# Substitutions in a nanobody directed at a Pedobacter DUF4123 protein

The target was a DUF4123 domain-containing protein from Pedobacter, possibly a single domain of it. The site comprised several strands and an adjoining loop, and the binder was a nanobody of 118 residues. Every structure and binding effect described here was computed rather than measured.

Target sequence: MIELDYFFPTPGGADRVIQLIQFELQEPWRLVEGDKLLGNIAKLRGEWRQVLGESLPAALVSGAGTFIDRQHYHALPAEIMARWPKLIEQVVMRSDSEFMVVCSAQVSFRTFEQIFSKYVVSLLQDEWPVTFRVYNHNFSEDFIFRAKGKKRKDYYGASLRW

Starting nanobody: QVQLQESGGGLVQAGGSLRLSCAASGSSISNKILGWYRQAPGKEREFVAAINRGGLTRYADSVKGRFTISRDNAKNTVYLQMNSLKPEDTAVYYCAVKRPLAPGFQYWGQGTQVTVSS

Computed backbone of the complex, before any changes:
Amino acid sequence: MIELDYFFPTPGGADRVIQLIQFELQEPWRLVEGDKLLGNIAKLRGEWRQVLGESLPAALVSGAGTFIDRQHYHALPAEIMARWPKLIEQVVMRSDSEFMVVCSAQVSFRTFEQIFSKYVVSLLQDEWPVTFRVYNHNFSEDFIFRAKGKKRKDYYGASLRW
Amino acid sequence: QVQLQESGGGLVQAGGSLRLSCAASGSSISNKILGWYRQAPGKEREFVAAINRGGLTRYADSVKGRFTISRDNAKNTVYLQMNSLKPEDTAVYYCAVKRPLAPGFQYWGQGTQVTVSS
Repeated sequence: MIELDYFFPTPGGADRVIQLIQFELQEPWRLVEGDKLLGNIAKLRGEWRQVLGESLPAALVSGAGTFIDRQHYHALPAEIMARWPKLIEQVVMRSDSEFMVVCSAQVSFRTFEQIFSKYVVSLLQDEWPVTFRVYNHNFSEDFIFRAKGKKRKDYYGASLRW
Repeated sequence: QVQLQESGGGLVQAGGSLRLSCAASGSSISNKILGWYRQAPGKEREFVAAINRGGLTRYADSVKGRFTISRDNAKNTVYLQMNSLKPEDTAVYYCAVKRPLAPGFQYWGQGTQVTVSS
């Protein structure tokens, strides 16, 4: 389950605080304000669309969708796999801050540890620390690596609430 | 300080199934990495399957699709379901427990014999 707080700007008023909730990966996101479910949104054919509930403002649907897309943690498994396609067999997201990585049998695990620990930091864009639990092919070796990415630009123009 | 006892081995015809159990005592397995290894006569002990605390599984290529490792943390037990058994699967099967971040598996059972007749 992934839960985000989205601050939706309103003209001349205070931001609305919308909780964005995804219970299972690839399922629609629930938009909740206070205790009220406003509706569900999903990305269909590259566009964010409402798929349940009474019609929501287009700005809310697109703004929430853009905010979800800019949360880098959900893209991180694919980026790690793309960076080391011959060295990594699997990356599993456990949460927004915890990932499991399974190294291929084609590389020395000690060599992989040195490479991964040195370079994975360059892929981190979120402001919080991330924990990697890293395993060799048969789980006989493992290590934990905790890292925090570089400071990134604020894409939202409003106060960040994480 | 973990003690491991395998059970469920025996003689089975090719194409048959067996389920191995490994009961752990002395410590909880809930945060441990669990594995199965096997050793045939005159051969080195070889990896069969492993499961981490999060439930992610790995298998040797020779058993993938036929064998399933599982854990029951409440019963402090690890299992190996072996289907479509072949004579080449004949070996003593050992369960093993690894502490996270320690090199290799630290605790081993006494083994259970599996014999697959043609």

The target loop ran from His137 to Glu141. The nanobody's first two binding loops, CDR1 and CDR2, gathered around target Phe139, while CDR3 lay along target Ser140 to Ile144. Each design was made by substituting residues in the best nanobody so far, called the baseline, and was compared with it.

## Isoleucine 33 to leucine, proline 103 to glutamine, phenylalanine 105 to serine

Together, these substitutions greatly reduced predicted binding. In the baseline, binder Ile33 had rested against target Tyr135 and Phe139, binder Phe105 had met target Ser140, and binder Pro103 had only grazed the surface. The variant could not be placed reliably, so lost packing was only a possible explanation.

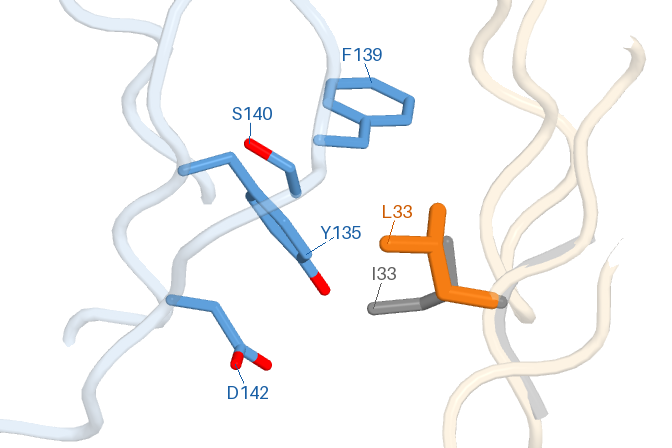
Isoleucine 33 to leucine, overlaid on the baseline pose, with the old side chain gray, the new one orange, and target Tyr135, Phe139, Ser140 and Asp142 blue. Here and below, any dashes link polar atoms that lie close in one sampled model; some don't hold up in repeat predictions, and the text doesn't count them.

## Asparagine 52 to alanine, arginine 58 to proline

This CDR2 pair was expected to hurt binding severely. Binder Asn52 had touched target Tyr135 and Phe139, while binder Arg58 had formed a salt bridge with target Glu89 and a hydrogen bond to the His137 backbone. No dependable pose emerged. Both replacements removed polar groups, and proline may also have strained the backbone.

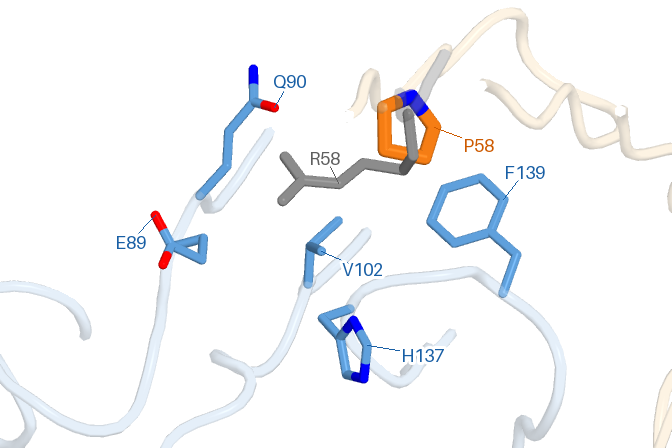
Arginine 58 to proline, with target Glu89, His137 and Phe139.

## Isoleucine 33 to arginine, arginine 58 to lysine, proline 103 to leucine

Predicted binding fell sharply with this combination, and the pose became uncertain. Binder Arg33 put a charge where isoleucine had met the target's aromatic rings. Binder Lys58 preserved a positive charge but lacked arginine's flat hydrogen-bonding group. Their effects could not be separated from that of Leu103 in CDR3.

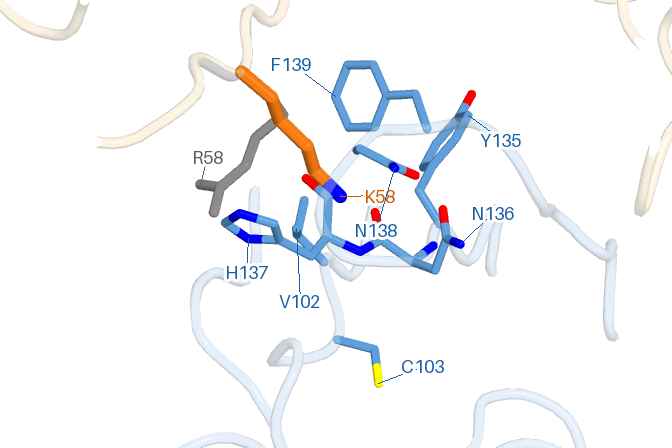
Arginine 58 to lysine, overlaid on the baseline pose, near target Val102, His137 and Phe139.

## Threonine 57 to aspartate, proline 103 to histidine

These substitutions improved predicted binding, and both entered the baseline. Whereas proline had scarcely reached target Glu141, binder His103 lay against it and formed a hydrogen bond, which proline cannot donate. Binder position 57 merely brushed target Phe139 before and after. Histidine was thus the likelier contributor, although neither substitution was tested alone.

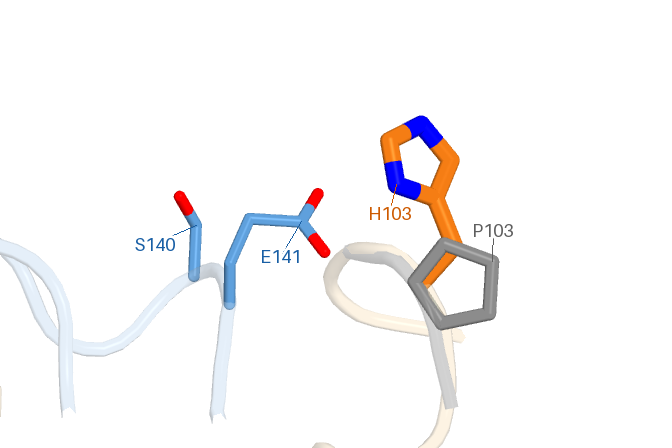
Proline 103 to histidine, beside target Ser140 and Glu141.

## Leucine 101 to tyrosine, phenylalanine 105 to valine

A large reduction in predicted binding followed this CDR3 pair. Binder Leu101 had fitted against target Asp142, Phe143 and Ile144, and binder Phe105 against target Ser140. Enlarging one side chain while shrinking the other may have spoiled that fit, but there was no trustworthy pose to show how.

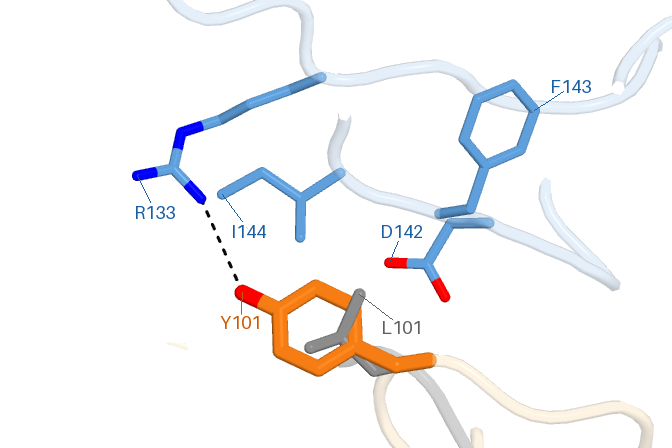
Leucine 101 to tyrosine, with target Asp142, Phe143 and Ile144.

## Glycine 54 to tyrosine

This single CDR2 substitution was expected to help binding and was carried forward. Glycine had offered only a backbone hydrogen bond to target Arg94. Tyrosine instead lay against target Arg94, Met100 and Arg133 and hydrogen-bonded to Arg133. Aromatic rings pair well with both arginine and methionine, so the added packing plausibly explained the gain.

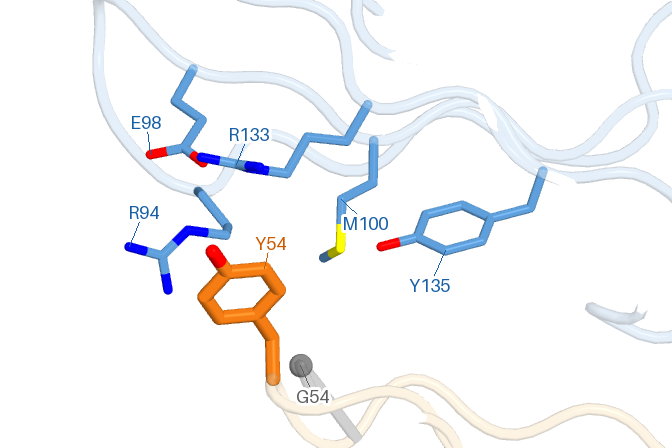
Glycine 54 to tyrosine, among target Arg94, Met100 and Arg133.

## Alanine 50 to asparagine, isoleucine 51 to leucine

Predicted binding was much reduced by this pair. Binder Asn50 kept alanine's contact with target Phe139 and added a hydrogen bond to the Asn138 backbone, while binder position 51 remained peripheral. However, binder Leu56 lost target Val92, and binder Arg58 lost its bond to target His137. The substitutions appeared to have unsettled the rest of CDR2.

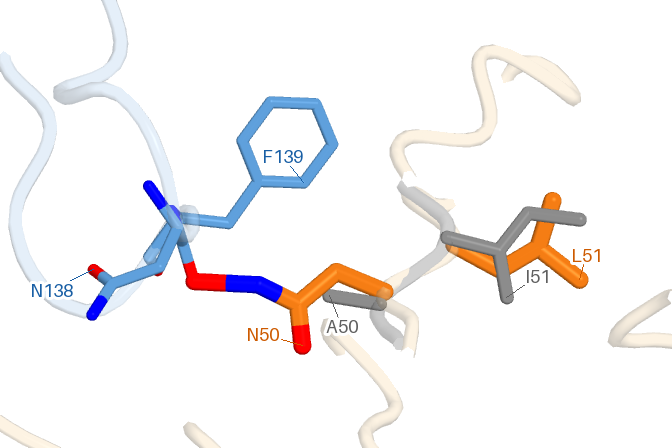
Alanine 50 to asparagine and isoleucine 51 to leucine, near target Asn138 and Phe139.

## Glycine 104 to leucine

Leucine at this CDR3 position reduced predicted binding. The hydrogen bond between the backbones of binder Gly104 and target Ser140 disappeared, and neighbouring binder His103 lost its hold on target Glu141. Leucine, which hardly touched the target, had probably shifted this segment without offering anything in return.

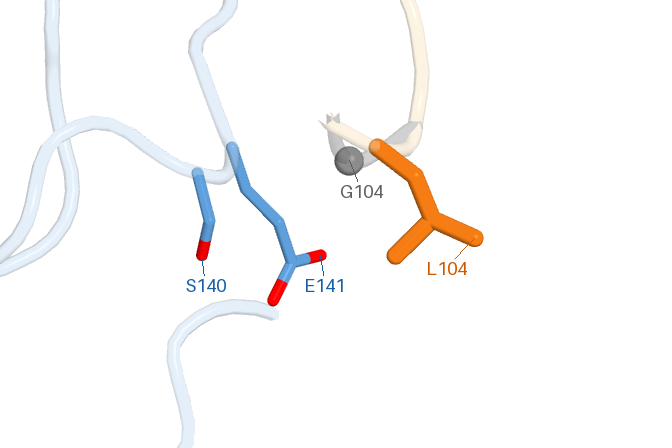
Glycine 104 to leucine, beside target Ser140 and Glu141.

## Phenylalanine 105 to glycine

Removing this side chain was expected to hurt binding badly, and the complex could no longer be modelled with confidence. Binder Phe105 had leaned on target Ser140, a modest contact for so large an effect. Its ring may also have supported the shape of CDR3.

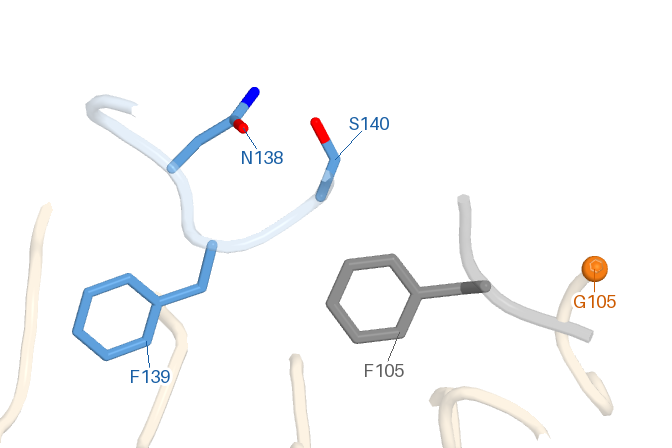
Phenylalanine 105 to glycine, overlaid on the baseline pose, near target Asn138, Phe139 and Ser140.

## Tyrosine 54 to phenylalanine, leucine 56 to methionine, lysine 98 to tyrosine

This design had far weaker predicted binding and no reliable pose. The two CDR2 substitutions were conservative, at positions that had both contacted target Met100. Replacing binder Lys98 was more drastic, since it removed the charge paired with target Asp142, but this design alone could not apportion the loss.

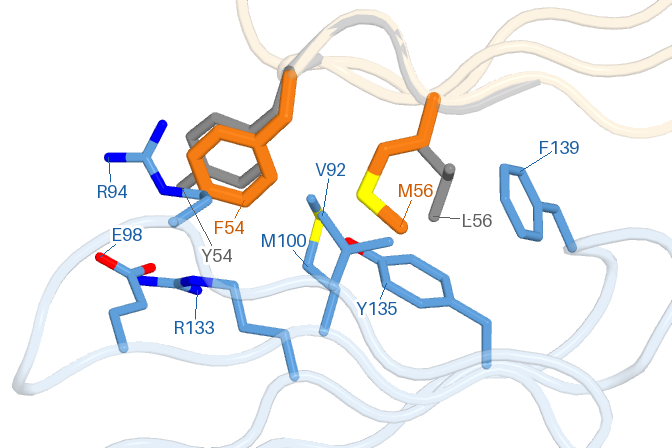
Tyrosine 54 to phenylalanine and leucine 56 to methionine, overlaid on the baseline pose, near target Val92, Arg94, Met100 and Arg133.

## Leucine 101 to arginine, glycine 104 to asparagine, phenylalanine 105 to serine

These CDR3 substitutions strongly reduced predicted binding. Binder Arg101 retained the backbone bond to target Asp142 and contact with Ile144, but lost Phe143 and brought a like charge near target Arg133. Binder positions 104 and 105 both let go of target Ser140. Repulsion and lost contacts may each have contributed.

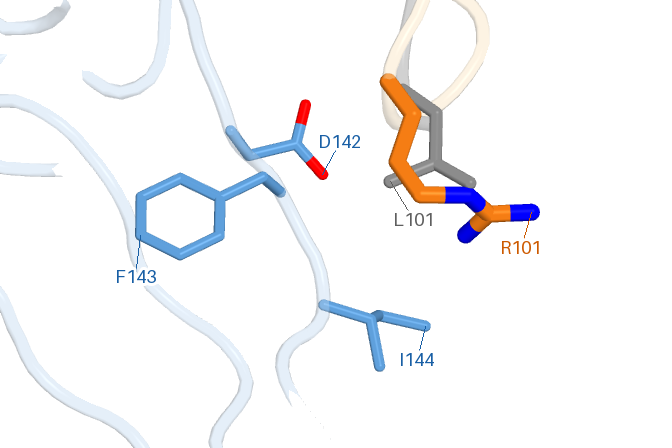
Leucine 101 to arginine, with target Asp142, Phe143 and Ile144.

## Tyrosine 54 to arginine, leucine 101 to threonine

Predicted binding dropped steeply with this pair, leaving the nanobody's placement in doubt. In the baseline arrangement, binder Arg54 would have faced the positive charges of target Arg94 and Arg133. Threonine would have offered target Phe143 and Ile144 less hydrophobic surface than leucine had.

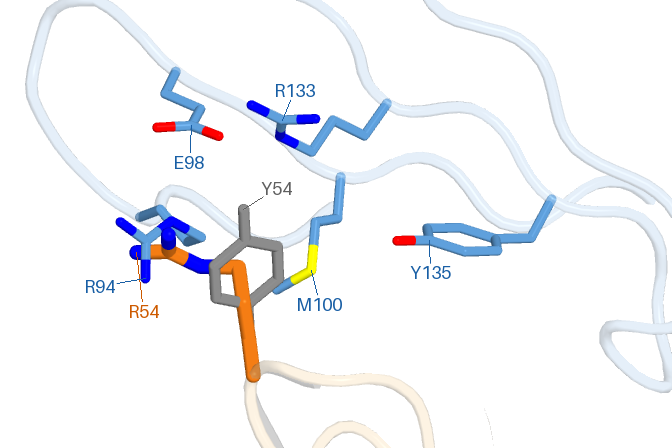
Tyrosine 54 to arginine, overlaid on the baseline pose, near target Arg94, Met100 and Arg133.

## Tyrosine 54 to phenylalanine

On its own, this substitution left predicted binding essentially unchanged, and the baseline kept tyrosine. Phenylalanine lost the hydrogen bond to target Arg133 but still lay against Arg94, Met100 and Arg133. The ring therefore seemed to matter more than the hydroxyl, and the earlier loss involving binder Phe54 probably arose from its accompanying substitutions.

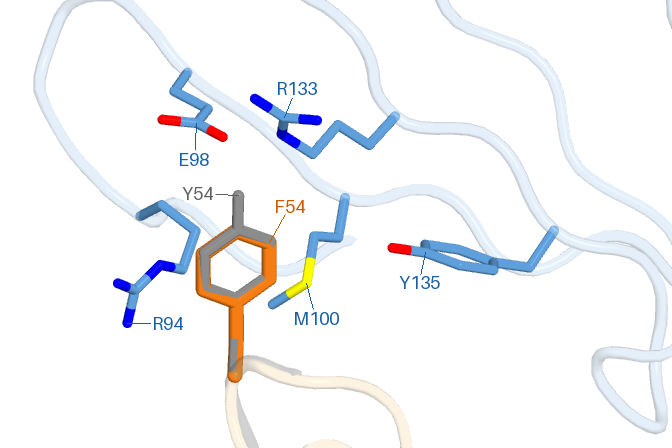
Tyrosine 54 to phenylalanine, among target Arg94, Met100 and Arg133.

## Isoleucine 51 to glycine, leucine 101 to tryptophan, alanine 102 to glycine

This combination was expected to hurt binding. Binder Trp101 preserved leucine's contacts with target Asp142, Phe143 and Ile144, the other two positions stayed marginal, and binder Gly104 gained a backbone bond to target Glu141. The contacts did not explain the result, though the new glycines might have loosened the nanobody.

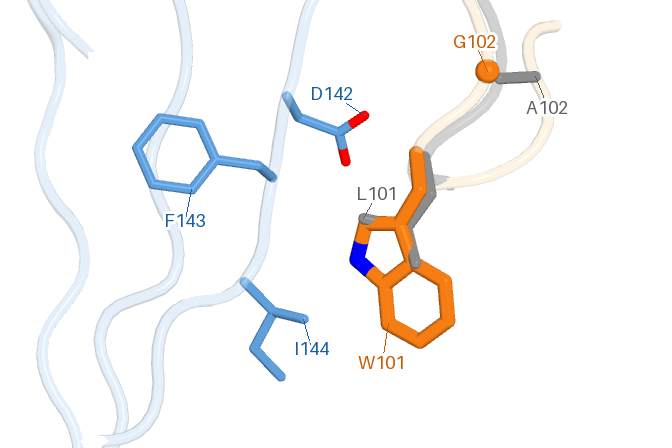
Leucine 101 to tryptophan and alanine 102 to glycine, with target Asp142, Phe143 and Ile144.

## Lysine 98 to leucine

This substitution alone greatly reduced predicted binding, and no convincing pose remained. Binder Lys98 had touched target Ser140 and formed a salt bridge with Asp142. Leucine, like the tyrosine tried earlier, carried no charge, which suggested that the ion pair helped anchor CDR3.

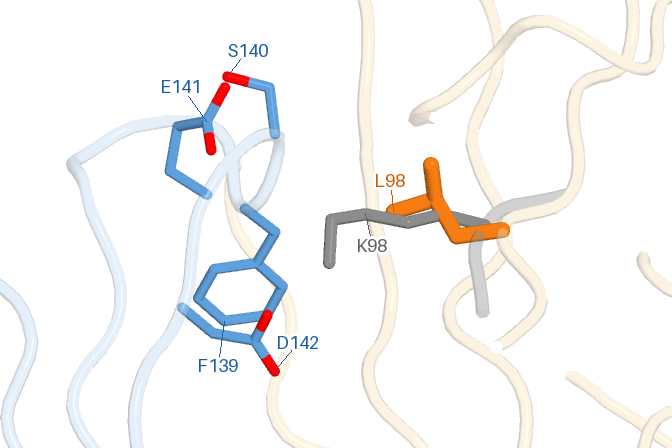
Lysine 98 to leucine, overlaid on the baseline pose, near target Ser140 and Asp142.

## Isoleucine 33 to histidine, arginine 58 to isoleucine, glycine 104 to lysine

These substitutions lowered predicted binding substantially. Binder His33 exchanged contact with target Phe139 for a hydrogen bond to Asp142. Binder Ile58 still met target Val102 and Phe139 but lost the polar links to Glu89 and His137. Binder Lys104 kept the backbone bond to target Ser140, yet binder His103 parted from target Glu141. The losses were too scattered to assign to one substitution.

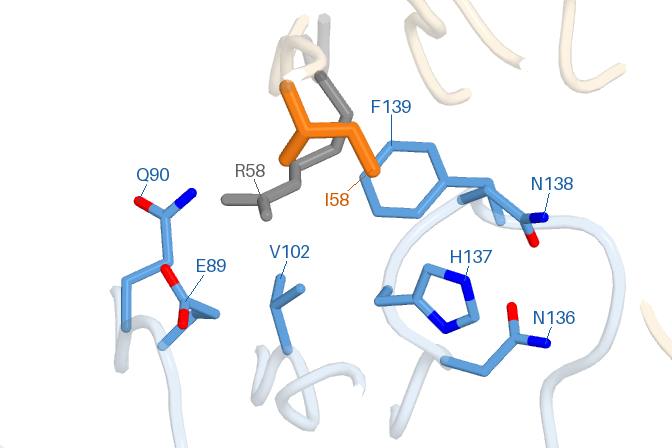
Arginine 58 to isoleucine, with target Glu89, Val102, Asn138 and Phe139.

## Tyrosine 54 to glutamate, leucine 101 to isoleucine, glycine 104 to histidine

This design was expected to bind far less well. Binder Glu54 formed salt bridges with target Arg94 and Arg133, and binder His104 kept the backbone bond to target Ser140. However, binder Ile101 lost target Phe143, CDR2 lost packing against target Val92 and Val102, and binder Arg53 approached the like charge of target Arg133. The new ion pairs apparently could not offset these changes and the missing ring.

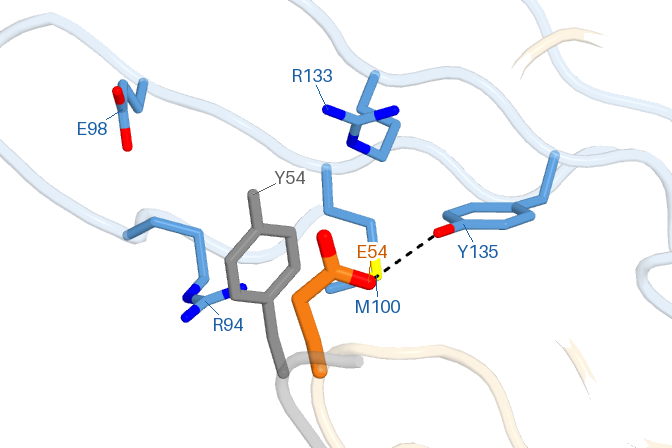
Tyrosine 54 to glutamate, among target Arg94, Met100, Arg133 and Tyr135.

## Arginine 53 to glutamate, aspartate 57 to threonine, arginine 58 to asparagine

Predicted binding improved with these CDR2 substitutions, and all three were kept. Binder positions 53 and 57 had lacked stable contacts in the baseline. Now Glu53 hydrogen-bonded to target Tyr135, despite lying near the like charge of Asp142, and the restored Thr57 made a backbone bond to target Gln90.

Binder Asn58 replaced the salt bridge with hydrogen bonds to target Glu89 and Gln90, while retaining Val102, Phe139 and the His137 backbone. Elsewhere, binder Leu56 traded target Phe139 for Val102, framework Phe47 reached target His137, and binder Gly104 bonded to target Glu141. A broader hydrogen-bond network may have produced the gain, which could be credited only to the combination.

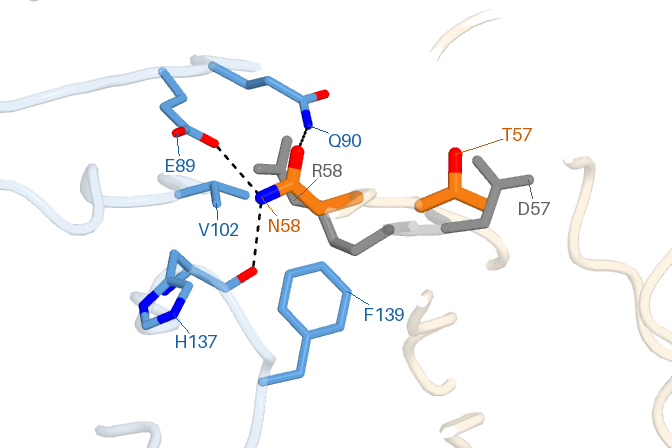
Arginine 58 to asparagine and aspartate 57 to threonine, with target Glu89, Gln90, His137 and Phe139.

## The resulting nanobody and the target's preferences

This last design was the best overall, with a confidently modelled interface and far better predicted binding than the start. It carried arginine 53 to glutamate, glycine 54 to tyrosine, arginine 58 to asparagine and proline 103 to histidine.

Final nanobody: QVQLQESGGGLVQAGGSLRLSCAASGSSISNKILGWYRQAPGKEREFVAAINEYGLTNYADSVKGRFTISRDNAKNTVYLQMNSLKPEDTAVYYCAVKRPLAHGFQYWGQGTQVTVSS

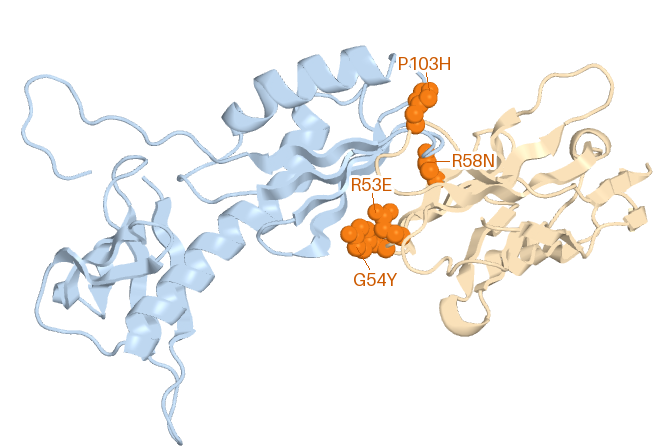
The final complex, with the target pale blue, the binder pale orange and side chains that differ from the start as orange spheres.

In CDR2, the predictions favored an aromatic ring at binder position 54, either tyrosine or phenylalanine, against target Arg94, Met100 and Arg133. At binder position 58 they favored a hydrogen-bonding side chain able to reach target Glu89 and the His137 backbone, best seen as asparagine alongside binder Glu53 and Thr57. The best design also kept nonpolar Ile33 and small Ala50 against target Phe139.

In CDR3, they favored positive Lys98 opposite target Asp142, glycine at 104 beside target Ser140, and aromatic Phe105, each supported by a single substitution. Hydrophobic Leu101 against target Phe143 and Ile144, and a hydrogen-bond donor at 103 facing target Glu141, were supported only by combined substitutions. The predictions argued against removing the charge at binder position 98 or the ring at 105 and, less directly, against arginine at 54 or 101 near target Arg133. They also disfavored designs that gained a polar bond while giving up several established contacts.